# Mutating a minibinder against a bacterial HIT domain-containing protein

The target is a bacterial HIT domain-containing protein.

Target sequence: MDVVTIFEKIIKKEIPAEIVFENHNVLAFKDISPQASTHVLFIHKEKSTNINEMIEKNPTQISDIFKAIKEFTELEGIDQHGFRVVTNCGARAGQSVFYTHFHLLSGESFGNFGRA

Starting binder sequence: MELKDMTYTEFRLWFYANEATGLGYEEVFTDEEFEEWVDKAEKLSADESQELMEEFLEEKYKEIQQ

The predicted pose of the binder on its target:
């Protein structure tokens, strides 16, 4: 029996989220506990568990995600100041929801880039 | 909003969003608990790993509410 992730429930509108962008293929919603930085999660409506599975199943999903990010960042002026896109693959890398998602981060210092 | 003031759903969404920087892990899990989670998750399917994470978060949420 397939486990339904919390992100799937957000897509189905069963759990409220602050949706900031949506098109046919992609949904984006804000971090629930705002900090001084902008943090938005982008997910494709077709399920995959991580970036490698997404590419293996249907690589056009990558285009859908990054076109959505481009549209959103241009609309919000975020592209003017810079942003980081992060996706974690696997538990050791910090992945905690096994529905592929991309974190858009902006508005704060990026600090220790590439910290180990 | 402080973690104690969150609903369980808000807590999970906060944790999942903050995986990008590791902040959720740093605030909720000890280093030892993180390694235990990873060791278990690496031996499980994605579905099983998701269930395990939800169990860990539910336990941690109850501790925060005490």

Every structure and outcome here is computed, not measured in an assay.

## E19D and L23K

Binder loop residue Glu19 hydrogen-bonds to target Asn88, Ser96, His101 and His103, while Leu23 in helix 2 only grazes target Gln35. Would E19D with L23K change predicted binding?

Yes, it is predicted to be stronger, and this mutant becomes the parent sequence. Asp19 keeps hydrogen bonds to all four partners, reaching Asn88 through its backbone alone, and Lys23 makes no lasting contact. The shorter acid may fit this polar site better, though neither mutation is tested alone.

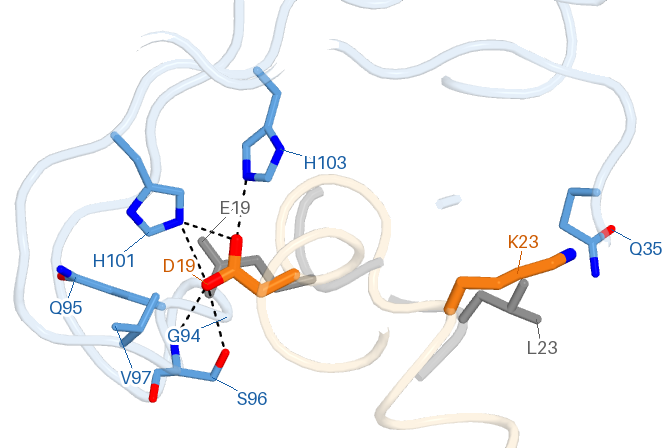
E19D and L23K near target Gln35, Ser96, His101 and His103, with old side chains gray, new ones orange and target residues blue. Dashes in these pictures mark polar contacts in a single prediction; the text goes by what most predictions agree on, which may be fewer bonds.

## A20K, E27Q and E51M

Binder Ala20 rests against target Val86 and His103, Glu27 has no steady partner, and Glu51 touches target Val3. What would you expect from A20K, E27Q and E51M together?

Predicted binding is far weaker, so the parent sequence stays. Lys20 keeps His103 but leaves Val86, and neighboring Asp19 loses its backbone bond to target Asn88. Gln27 brushes target Gln35, and Met51 still touches Val3. A long lysine may crowd the loop.

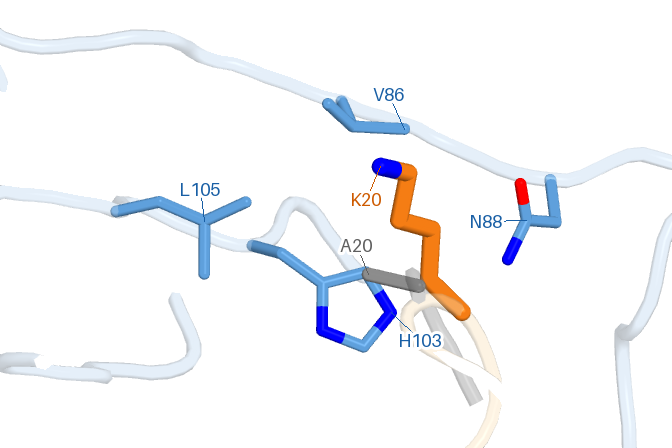
A20K beside target Val86, Asn88, His103 and Leu105.

## F15V and A17T

In the binder's first helix, Phe15 leans on target Ser96, and Ala17 on target Asp31 and Leu41. Do F15V and A17T make a weaker binder?

No, predicted binding is about the same, and neither is kept. Val15 hardly reaches Ser96, while Thr17 holds alanine's packing and adds a hydrogen bond to the backbone of target Ile32. Either both changes matter little or they offset each other.

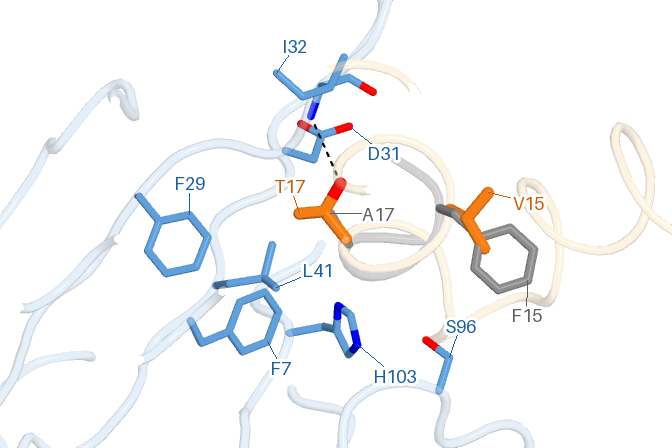
A17T and F15V near target Asp31, Ile32, Leu41 and Ser96.

## T9V, A41F and Q50L

Binder Thr9 touches target Ile15, and Ala41 skims target Ala91. Gln50, in helix 4, contacts target Val3, Thr5, Val97 and Phe98 and hydrogen-bonds to the backbone of Ser96 and Phe98. Is binding diminished with T9V, A41F and Q50L?

Yes, greatly in the prediction, and the mutant is dropped. It has no reliable modelled placement, so its contacts cannot be read. Leucine cannot make glutamine's side-chain hydrogen bonds, and Phe41 adds bulk, but either explanation is conjecture.

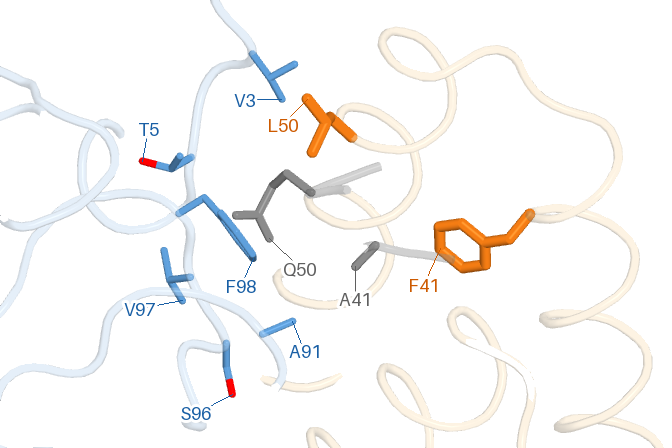
Q50L and A41F near target Val3, Ala91, Ser96 and Phe98.

## F15Q, E35D and M53I

Binder Phe15 lies against target Ser96, which Met53 only brushes, and Glu35 in helix 3 forms a salt bridge with target Arg92. Do F15Q, E35D and M53I improve recognition?

No, predicted recognition worsens sharply, and the parent sequence stands. Gln15 and Ile53 scarcely meet Ser96, and Asp35 loses the salt bridge. Since the F15V mutant tolerated a similar loss at Ser96, the acid's shorter reach is a plausible cause, though unproven.

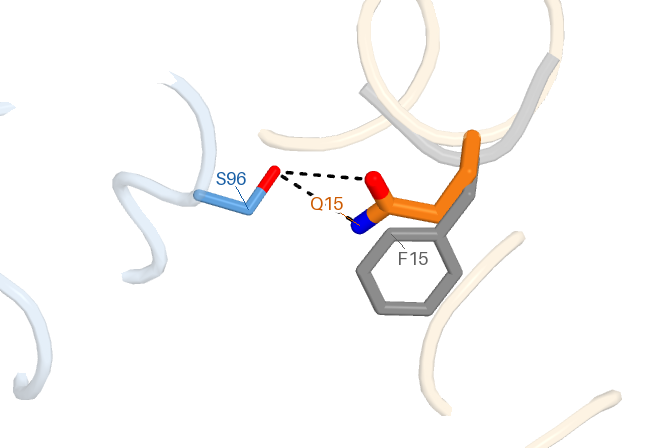
F15Q beside target Ser96.

## E10Q

Binder Glu10, in helix 1, lightly touches target Ile32. How does E10Q change binding?

It leaves predicted binding essentially as is and is not adopted. Gln10 sits more fully against Ile32, but the charge appears to matter little beside this nonpolar residue.

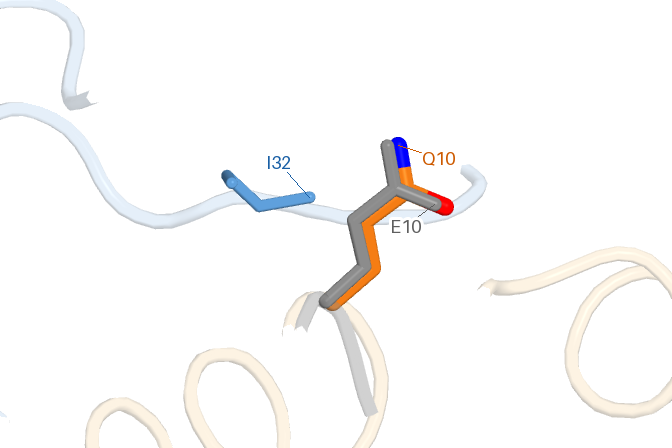
E10Q beside target Ile32.

## Q50N

Binder Gln50 spans target Val3, Thr5, Val97 and Phe98, with hydrogen bonds to the backbone of Ser96 and Phe98. Would Q50N bind any differently from the parent sequence?

Yes, more strongly by prediction, and it becomes the parent sequence. Asn50 retains only the packing and hydrogen bond with Phe98, while binder Tyr25 gains bonds to the backbone of target Gly94 and Gln95. The shorter amide may let the binder settle better against this target loop, despite touching less of it.

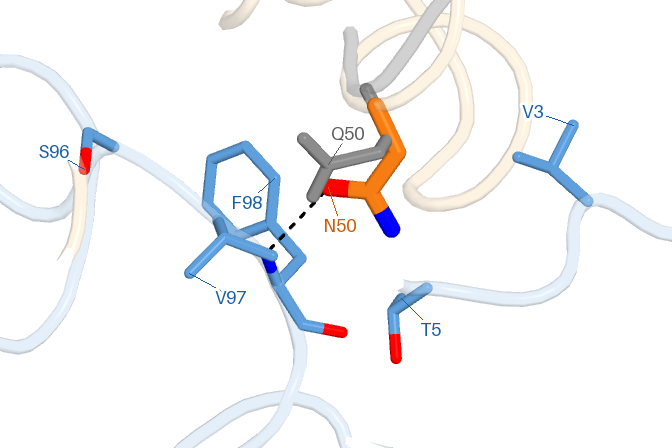
Q50N near target Val3, Thr5, Ser96, Val97 and Phe98.

## S49A

Next door, binder Ser49 also rests on target Phe98. What, if anything, should S49A do?

Probably nothing: predicted binding hardly moves, and Ser49 stays. Alanine meets the same ring, suggesting that the hydroxyl is dispensable.

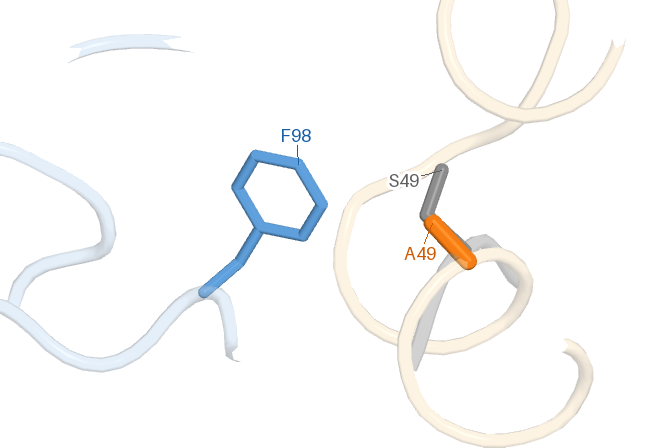
S49A beside target Phe98.

## W14F, F15V and Y25M

Binder Trp14 contacts target Ile32, and Phe15 contacts target Ser96. Tyr25, in helix 2, covers target Gly94 and Ser96 and hydrogen-bonds to the backbone of Gly94 and Gln95. Do W14F, F15V and Y25M weaken the binder?

Yes, predicted binding is weaker, so they are set aside. Phe14 shifts to target Ser33, while Val15 and Met25 only graze Ser96. Losing tyrosine's ring and hydroxyl is a likely contributor, though the smaller ring at 14 could matter too.

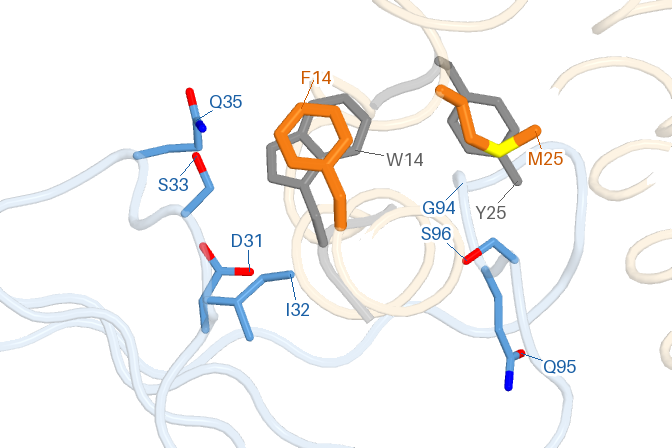
Y25M and W14F near target Ile32, Ser33, Gly94, Gln95 and Ser96.

## E10Y, E35D and S49N

Binder Glu10 now rests on target Ile32, Glu35 pairs with target Arg92, and Ser49 touches target Phe98. Is binding diminished in the E10Y, E35D and S49N mutant?

Yes, predicted binding falls steeply, and the parent sequence is retained. No trustworthy pose emerges, so contacts offer no explanation. E35D has now appeared in two much poorer mutants, although the larger residues at 10 and 49 are also suspects.

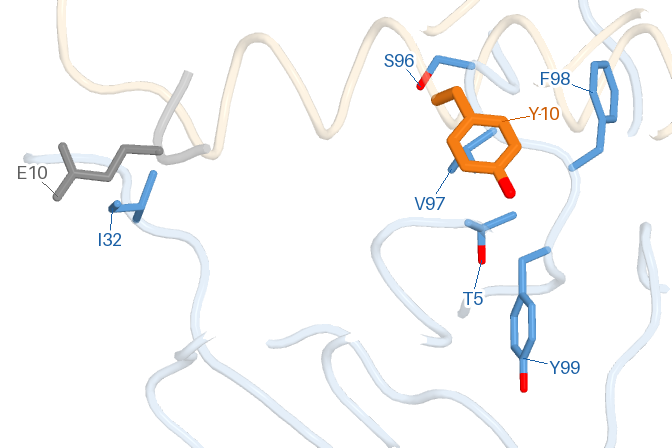
E10Y, with the mutant laid onto the earlier design's pose, and target Thr5, Ile32, Ser96 and Phe98 drawn.

## E10Q, A17T and E51A

Binder Glu10 touches target Ile32, and Glu51 just reaches target Val3. Ala17 contacts target Asp31 and Leu41, its backbone bonding to His39 and His103. Do E10Q, A17T and E51A improve recognition?

Yes, predicted recognition improves, and all three enter the parent sequence. Gln10 and Ala51 touch what their predecessors did, and Thr17 keeps all but the His103 bond, so the contacts do not explain the gain. Threonine may fill its site better, or shedding two acids may help, but no single mutation can be credited.

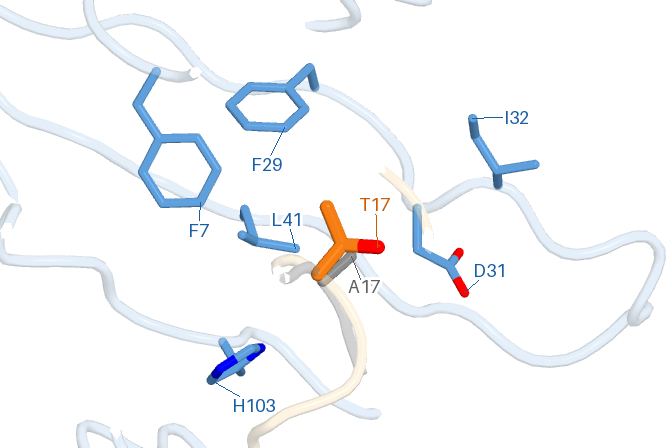
A17T near target Phe29, Asp31, Leu41 and His103.

## Y16D

Binder Tyr16, in helix 1, nestles among target Ile6, Phe7, Ser96 and Val97. How does Y16D change binding?

It erodes predicted binding and is discarded. Asp16 still touches Phe7 and Val97 and hydrogen-bonds to Ser96, but loses Ile6. A small charged group is probably a poor substitute for a ring in this largely hydrophobic patch.

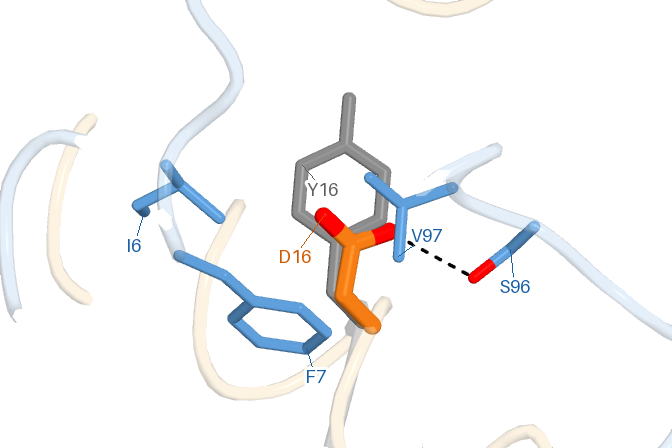
Y16D among target Ile6, Phe7, Ser96 and Val97.

## T17A and N50Q

Binder Thr17 sits on target Asp31 and Leu41, and Asn50 holds target Phe98. Would T17A with N50Q, restoring both starting residues, bind differently from the parent sequence?

Yes, far more weakly in the model, so neither is kept. Ala17 regains its backbone bond to target His103 and Gln50 its wider contacts, but binder Ala20 loses its backbone bond to target Asn88. The result agrees with the earlier preference for Asn50, while leaving Thr17's share uncertain.

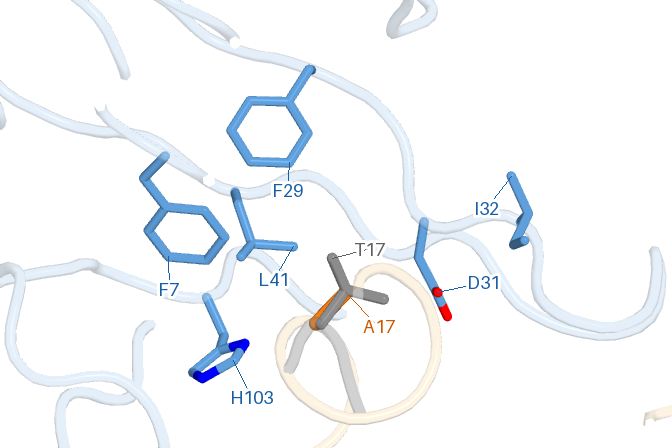
T17A near target Phe29, Asp31, Leu41 and His103.

## V38D

Binder Val38, in helix 3, lies against target Ala91 and Arg92. What would you expect of V38D?

It is predicted to weaken binding greatly, and Val38 stays. Asp38 forms a salt bridge with Arg92 but gives up the packing on both residues. Nonpolar contact seems worth more here than another charge pair, perhaps because binder Glu35 and Asp39 already engage that arginine.

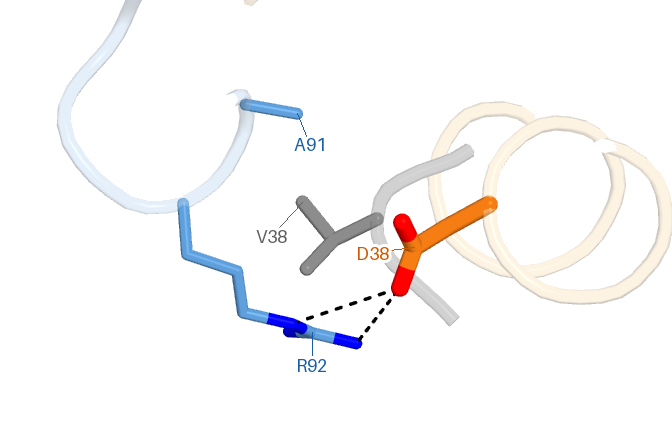
V38D beside target Ala91 and Arg92.

## A20R, Y25L and M53S

Binder Ala20 touches target His103 and bonds through its backbone to Asn88. Tyr25 lies along target Gly94 to Ser96, and Met53 skims Ser96. Do A20R, Y25L and M53S make a weaker binder?

Yes, a much weaker one by prediction, and the parent sequence stands. Arg20 loses both partners and only brushes target Gly94, Leu25 has no steady contact, and Ser53 remains marginal. As with Lys20, a long basic side chain may displace the loop, though losing Tyr25 could be equally costly.

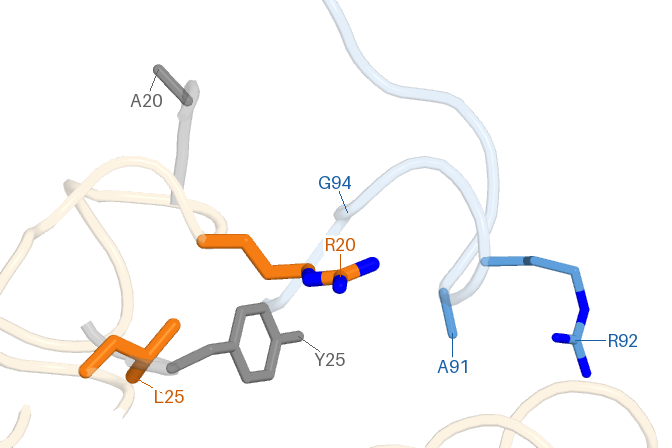
A20R and Y25L near target Ala91, Arg92 and Gly94, with the old binder laid onto the new pose.

## T17A, S49A and N50Q

Binder Thr17 contacts target Asp31 and Leu41, while Ser49 and Asn50 both meet target Phe98. Is binding diminished with T17A, S49A and N50Q?

Yes, predicted binding is diminished, and the mutant is not kept. Ala17 and Ala49 preserve the packing and Gln50 spreads out again, but binder Tyr25 loses its bond to target Gln95. The drop is smaller than without S49A, for reasons the contacts leave unclear.

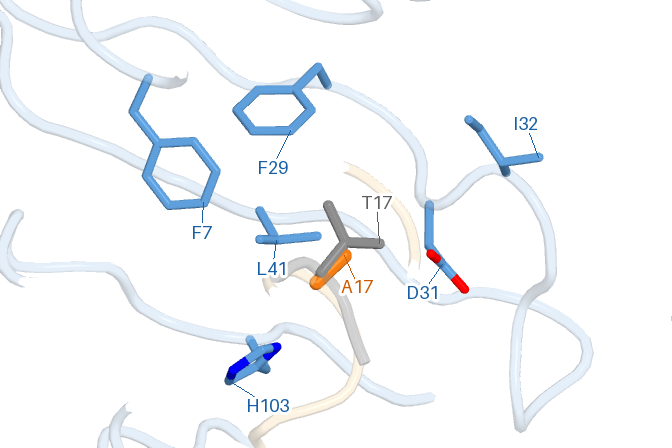
T17A, from the mutant that also carries S49A and N50Q, near target Asp31, Leu41 and His103.

## Y16S, T17Y and N50F

Binder Tyr16 contacts target Ile6, Phe7, Ser96 and Val97, Thr17 contacts target Asp31 and Leu41, and Asn50 hydrogen-bonds to the backbone of target Phe98. Do Y16S, T17Y and N50F improve recognition?

No, predicted recognition is far worse, and they are dropped. Ser16 keeps only Phe7, Tyr17 extends to target Phe29 and Lys30, and Phe50 packs widely but loses the hydrogen bond. The added bulk apparently cannot make up for the missing ring and amide, and may itself fit badly.

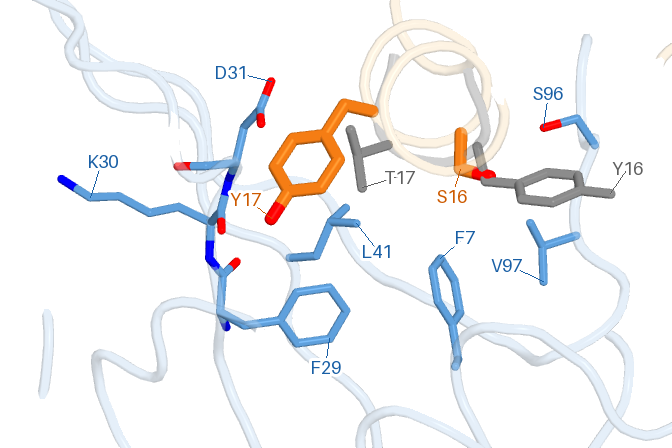
T17Y and Y16S near target Phe7, Phe29, Lys30, Asp31 and Leu41.

## What this target wants from a binder

The best design carries E10Q, A17T, E19D, L23K, Q50N and E51A. It has a confidently modelled interface and is predicted to bind far better than the starting binder.

Final binder sequence: MELKDMTYTQFRLWFYTNDATGKGYEEVFTDEEFEEWVDKAEKLSADESNALMEEFLEEKYKEIQQ

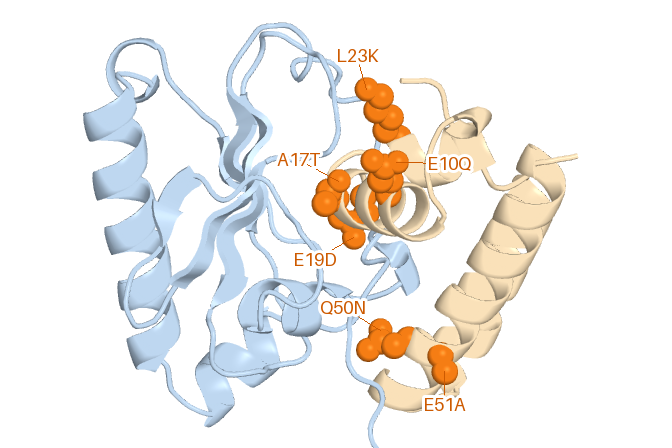
The whole final complex, with the target pale blue, the binder pale orange and side chains that differ from the start as orange spheres.

Single mutations give the clearest lessons. The predictions favor an aromatic ring at binder position 16 against target Ile6, Phe7 and Val97, a nonpolar valine at 38 against target Ala91 and Arg92, and a short amide at 50 bonded to the backbone of target Phe98.

Combined mutations point, less certainly, to a short acid at binder position 19 for target Ser96, His101 and His103, a small residue at 20, and threonine at 17. They also favor Tyr25 along target Gly94 to Ser96, and Glu35 for its reach to target Arg92. Binder position 10 accepts glutamate or glutamine, and 49 serine or alanine.

The predictions argue against aspartate at binder positions 16 and 38 and, more tentatively, against long basic residues at 20, a shortened acid at 35 and large hydrophobic residues at 50. They favor side chains that match each site in size and chemistry over those that simply touch more of the target.